Minibinder design against a GIY-YIG nuclease family protein

The binder covers a mostly helical surface of its target, a GIY-YIG nuclease family protein from an Alphaproteobacteria bacterium. Two tryptophans and several leucines make the patch largely hydrophobic, with an arginine and a glutamine adding polarity. All structures and outcomes here are computed predictions, untested by experiment.

Target sequence: MKAKRYGVYMMCSYPRAGAIYTGMSGDIPERAAQNAGLKTGGATWAKRYKARHLVYYELLDNYDLARKREDQIKGWKREWKVKLIEGFNPAWTDMREDLAYKLAQ

Starting binder, 74 residues: DILEKLLSLLREAAENKNSLVLFFEAADIVMKKSESFSKEEKKEIKKALKDYVRKKHGKFSFLVKLAEAVLDEQ

Structure prediction before any mutation:
């Protein structure tokens, strides 16, 4: 397995006050496109609350690490998730292109 | 002792090249147990967090800033 494809990610509906969805995937670009409504599938919760923008990701070596990290973050207070995103992505831009570039390296 | 475990994780994470998982475990302890630490213990944890960022050349400073903010809550 290539380490650069597994990870944890967050989707949002709009910056700061919007819905925030946390997930993990072995293919974050594909999952983000599904959740954004660009492809079929995706997380029911993310689609229901229109969390269409990829605002955070962590690339991890394998499934088990990504699973553990997802469980940790899902237990966090909302304000901690917001602060995490602001530290990583202060502009709250959709990071699908940034991730695509990083994975091409 | 939870403090000793936390400091050991941060020290090990700072010293190892591919040890982000150790840092994530340490950060989880901070996020979940911050109210369990005394003021003096929090200073010690912050020092270890700053050392981690320094040894990683600023990498993941946003995660450390979050952990520090949580430690400063009452």
């Amino acid at each position: 397995m290539k380490a650069k494809r597994y990870g944890v990610y967050m989707m949002c509906s709009y910056p700061r006050a919007g819905a925030i969805y946390t997930g993990m995937s072995g293919d974050i670009p594909e999952r983000a496109a599904q959740n954004a409504g660009l492809k079929t599938g995706g997380a029911t919760w993310a689609k229901r609350y229109k969390a269409r923008h990829l605002v955070y990701y962590e690339l991890l070596d394998n499934y088990d690490l990504a699973r553990k990290r997802e469980d940790q973050i899902k237990g966090w207070k909302r304000e901690w998730k917001v602060k995490l995103i602001e530290g990583f992505n202060p502009a709250w831009t959709d990071m699908r292109e940034d991730l695509a570039y990083k994975l091409a390296q | 002792d939870i403090l000793e475990k936390l400091l050991s994780l941060l020290r090990e994470a700072a010293e190892n090249k591919n040890s982000l998982v150790l840092f994530f475990e340490a950060a989880d302890i901070v996020m979940k147990k911050s109210e369990s630490f005394s003021k003096e213990e929090k200073k010690e944890i912050k020092k270890a967090l700053k050392d981690y960022v320094r040894k990683k050349h600023g990498k993941f400073s946003f995660l450390v800033k979050l952990a520090e903010a949580v430690l400063d809550e009452q």

The binder presents Val21, Phe24, Asp28 and Met31 from helix 2, and Phe62, Leu63, Leu66 and Val70 from helix 4. Each trial edits the best design so far, called the parent sequence, and is compared with it. Edited residues always belong to the binder, and the residues they touch to the target.

Trial 1. Helix 4 takes valine in place of Phe62 and tyrosine in place of Leu63. Phe62 rests against target Tyr56, Leu84, Gly87 and Phe88, and Leu63 against Leu84. The variant is a poorer predicted binder. Tyr63 hydrogen-bonds to Tyr56 and Arg69 and packs more widely, but Val62 reaches only Leu84 and Gly87. Burying a hydroxyl or putting a β-branched residue at 62 could be costly; the effects cannot be separated.

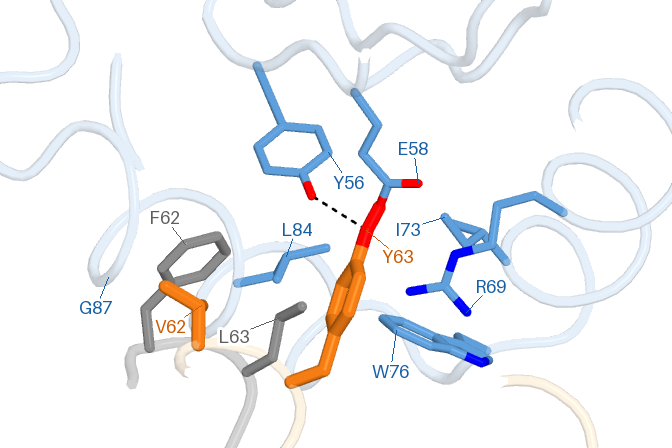
Valine at 62 and tyrosine at 63 near target Tyr56, Arg69 and Leu84, with old side chains gray, new ones orange and target residues blue. Only one of the repeated predictions is pictured each time, with dashes for its possible hydrogen bonds; the text counts only contacts that most of the models share.

Trial 2. Leucine goes in place of Phe62 alone, replacing the same ring. Predicted binding is about unchanged, and the parent sequence stays. Leu62 keeps Gly87 and Phe88 but loses Tyr56 and Leu84, while binder Val21 and Leu66 let go of Leu65 and Leu84, respectively. The aromatic ring appears dispensable.

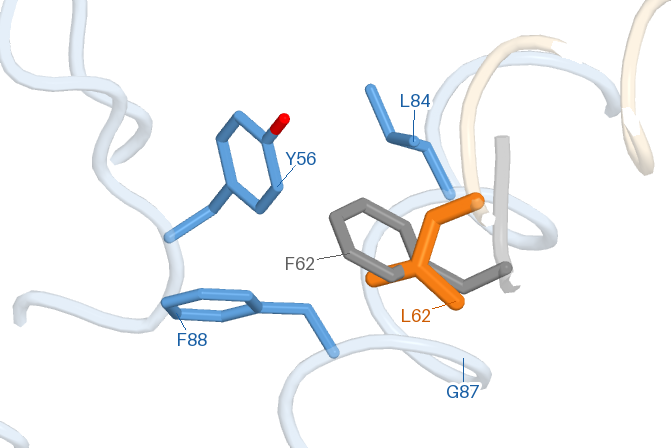
Leucine in place of Phe62, with target Tyr56, Leu84, Gly87 and Phe88.

Trial 3. On helix 2, aspartate goes in place of Phe24, which lies against target Leu60 and Arg69. This is a far poorer predicted binder, with no reliable placement on the target. Aspartate could in principle pair with arginine, but the site probably needs a broad nonpolar face.

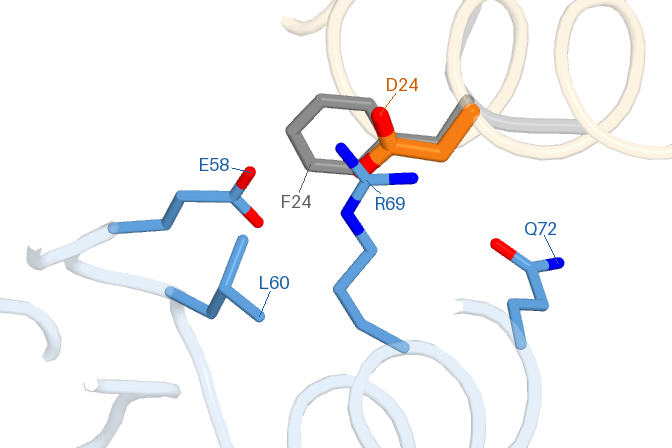
Aspartate in place of Phe24, overlaid on the parent's pose near target Leu60 and Arg69.

Trial 4. The edits are serine in place of Asp28, which meets target Gln72 from helix 2, and glycine in place of Ala69, a helix 4 residue without a steady contact. A much poorer predicted binder results, and its position is uncertain. Serine may suit Gln72 less well, or glycine may loosen the helix.

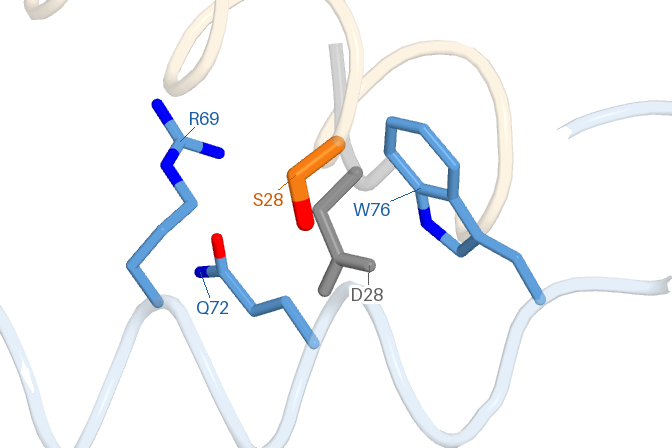
Serine in place of Asp28, with target Arg69, Gln72 and Trp76.

Trial 5. Helix 4 receives leucine in place of Ala67, which has no lasting target contact, and alanine in place of Glu73, which grazes Lys77 and Trp80. This is a better predicted binder and becomes the parent sequence. Ala73 settles against Trp80, while Leu67 still has no consistent partner. A methyl group may suit the indole better than a carboxylate does, though leucine could also help by stabilizing the binder's fold.

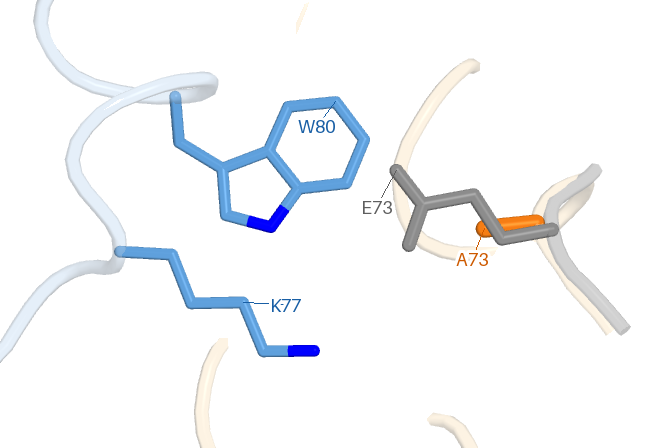
Alanine in place of Glu73, with target Lys77 and Trp80.

Trial 6. Helix 2 takes lysine in place of Glu25, which brushes target Gln72, and glutamine in place of Met31, which leans on Trp76 and Trp80. The pair makes a far poorer predicted binder. No dependable binding mode emerges. Either the charge reversal or the polar amide beside the tryptophans could be responsible.

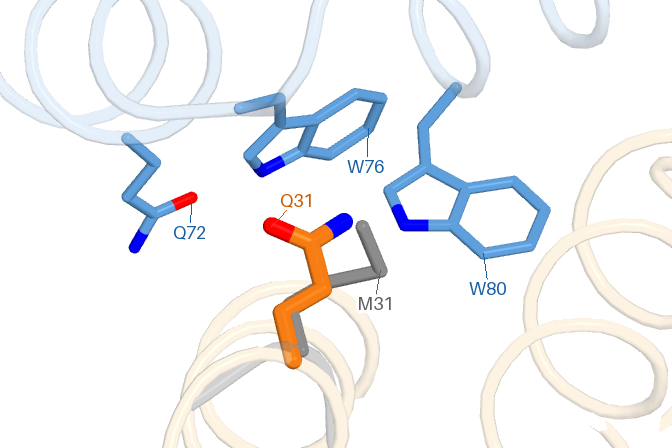
Glutamine in place of Met31, overlaid on the parent's pose near target Gln72, Trp76 and Trp80.

Trial 7. Arginine goes in place of Leu63, now only skimming target Arg69, Trp76 and Leu84, and leucine in place of Val70, which sits against Trp80. These helix 4 edits give a much poorer predicted binder that cannot be placed with confidence. Arginine may be repelled by target Arg69, and leucine may crowd Trp80.

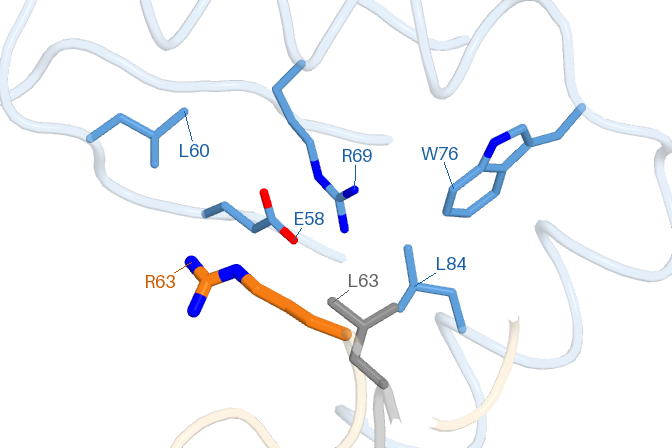
Arginine in place of Leu63, with target Glu58, Arg69, Trp76 and Leu84.

Trial 8. Aspartate in place of Val70 changes that contact with target Trp80 by itself. The variant is a far poorer predicted binder, with no settled pose. The likely cost is stripping water from a carboxylate to press it against an aromatic ring.

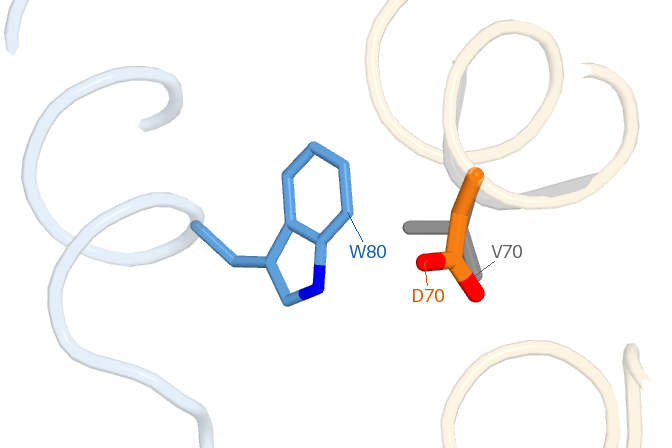
Aspartate in place of Val70, overlaid on the parent's pose beside target Trp80.

Trial 9. Proline goes in place of Phe62, whose ring still covers target Tyr56, Leu84, Gly87 and Phe88. The result is a better predicted binder, and the edit is carried forward. Pro62 touches only Gly87 and Phe88, and binder Leu66 loses Leu84, but binder Phe60 gains Glu58 and binder Leu63 rests on Trp76. Proline is often comfortable near the start of a helix, and here it may steady helix 4 or let its neighbors seat differently.

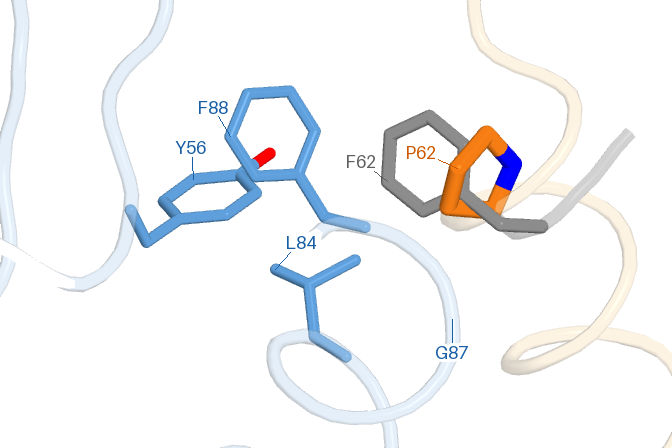
Proline in place of Phe62, with target Tyr56, Leu84, Gly87 and Phe88.

Trial 10. The edit is arginine in place of Asp28, the helix 2 partner of target Gln72. It yields a much poorer predicted binder, whose docking is uncertain. A long, positive side chain may fit badly so close to target Lys68.

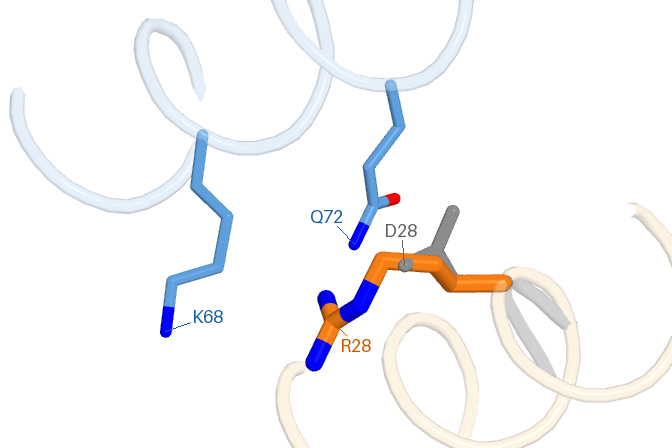
Arginine in place of Asp28, overlaid on the parent's pose near target Lys68 and Gln72.

Trial 11. Phenylalanine goes in place of Leu20, a helix 2 residue now in contact with target Leu65. This is a poorer predicted binder. The ring only grazes Leu60 and Leu65, and binder Phe60 loses Glu58, suggesting that the extra bulk disturbs the local fit.

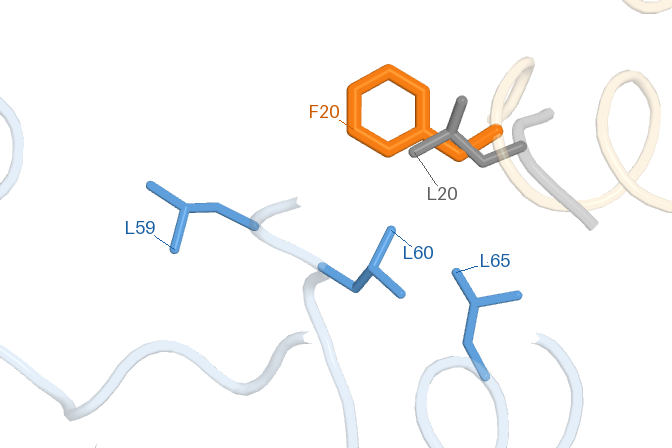
Phenylalanine in place of Leu20, with target Leu59, Leu60 and Leu65.

Trial 12. Glutamine in place of Met31 now comes alone, at the helix 2 contact with target Trp76 and Trp80. The variant is a far poorer predicted binder and lacks a trustworthy pose. Because the two side chains are similar in size, polarity is the probable cause. This edit may be enough to explain trial 6.

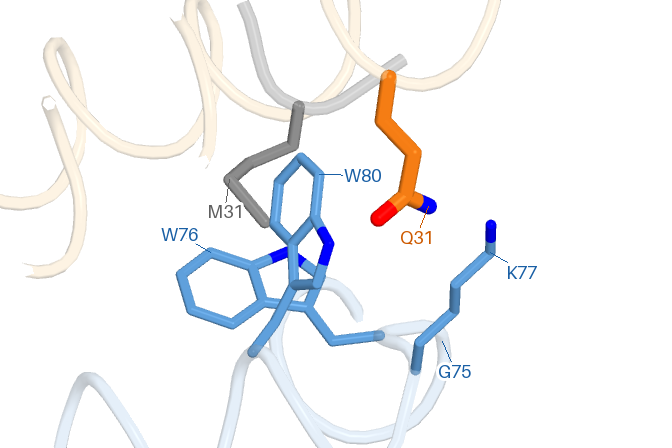
Glutamine in place of Met31, with target Trp76, Lys77 and Trp80.

Trial 13. Helix 4 takes valine in place of Leu66, which touches target Trp76, Trp80 and Lys83. A better predicted binder results and becomes the parent sequence. Val66 keeps those partners and adds Leu84, while binder Ala69 comes against Trp80. The shorter side chain probably lets the helix lie closer to the target.

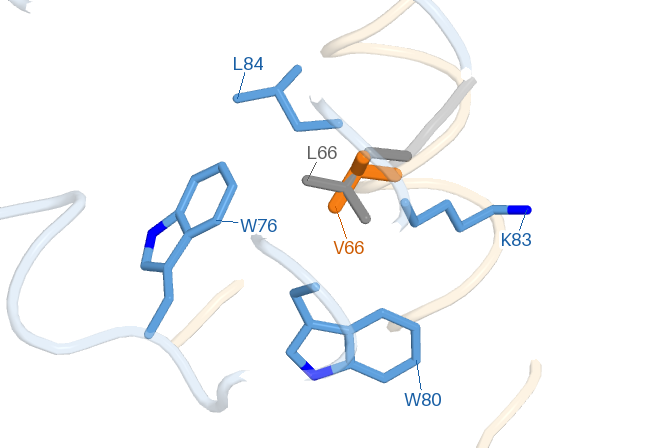
Valine in place of Leu66, with target Trp76, Trp80, Lys83 and Leu84.

Trial 14. Helix 2 receives glutamate in place of Phe24, which now spans target Leu60, Leu65 and Arg69, and methionine in place of Glu25, which just reaches Lys68. This is a much poorer predicted binder, with no reliable orientation. Trading the ring for an acid is the likelier cause, given trial 3, although Met25 may contribute.

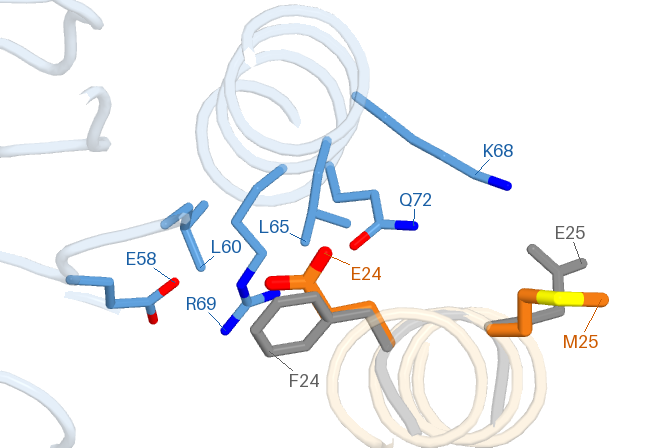
Glutamate at 24 and methionine at 25, overlaid on the parent's pose near target Leu60, Leu65, Lys68 and Arg69.

Trial 15. Asparagine goes in place of Lys33, a helix 2 residue with no regular partner on the target. The variant is a far poorer predicted binder. Asn33 finds no steady partner either; the backbone of binder Phe24 gains a hydrogen bond to Gln72, and binder Pro62 loses Phe88. These shifts do not explain so large a drop, though asparagine's low helix propensity might.

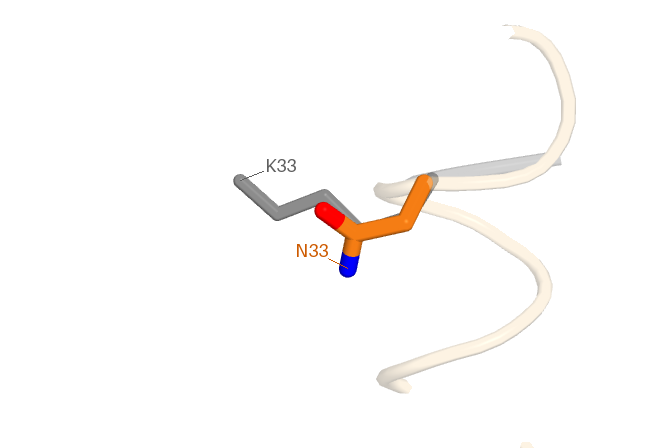
Asparagine in place of Lys33, with no target residue near enough to draw.

Trial 16. Methionine goes both in place of Asp28, against target Gln72, and in place of Val70, against Trp80. Together they make a much poorer predicted binder, leaving the complex ill defined. Both positions may lack room for a long side chain, or position 28 may need its charge.

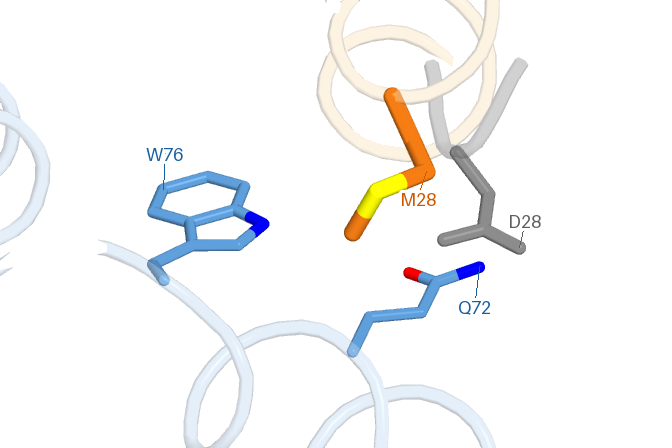
Methionine in place of Asp28, with target Gln72 and Trp76.

Trial 17. Helix 2 takes lysine in place of Val21, by now only lightly touching target Leu65. It is a comparable predicted binder, and the parent sequence stays. Lys21 brushes Leu65 just as lightly, so its charge can presumably remain in water.

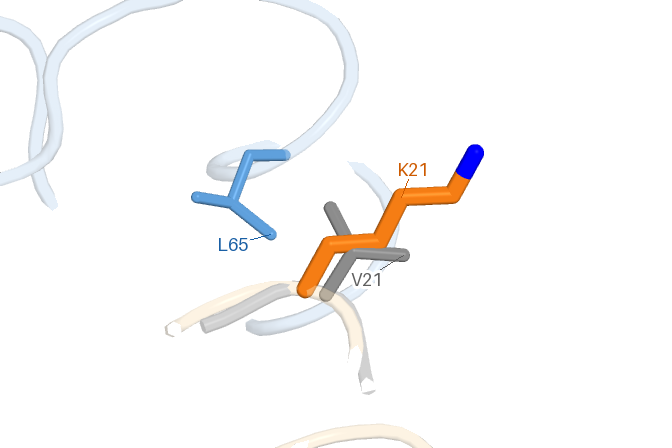
Lysine in place of Val21, beside target Leu65.

The best design is that of trial 13, carrying Pro62, Val66, Leu67 and Ala73. It is a far better predicted binder than the start, with a confidently modelled interface.

Final sequence: DILEKLLSLLREAAENKNSLVLFFEAADIVMKKSESFSKEEKKEIKKALKDYVRKKHGKFSPLVKVLEAVLDAQ

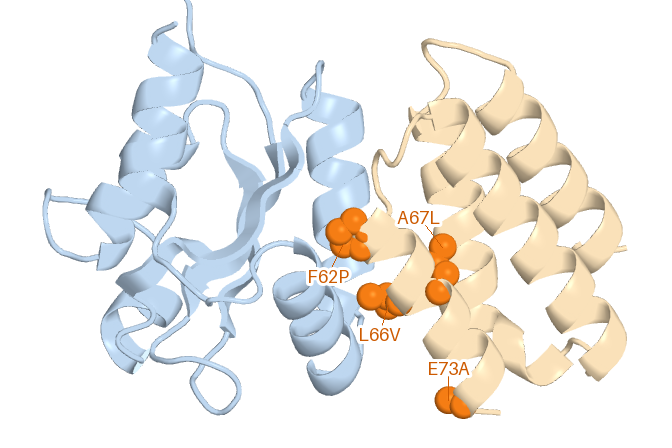
The final complex, with the target pale blue, the binder pale orange and side chains that differ from the start as orange spheres.

The predictions favor close nonpolar packing around target Trp76 and Trp80. On binder helix 4, that means compact side chains: Val66 against both rings, Lys83 and Leu84, with Ala69, Val70 and Ala73 along Trp80. Binder Leu63 adds cover on Trp76, and proline at 62 fares better than phenylalanine beside Gly87 and Phe88. On helix 2, they favor aromatic Phe24 across target Leu60, Leu65 and Arg69, short, acidic Asp28 at Gln72, and nonpolar Met31 on the tryptophans.

They disfavor acids at binder positions 24 and 70, arginine at 28, glutamine at 31 and phenylalanine at 20. Longer side chains at 70 are suspect, though seen only alongside other edits. Peripheral position 21 tolerates lysine, but asparagine at 33 is predicted to be costly even without a steady target contact.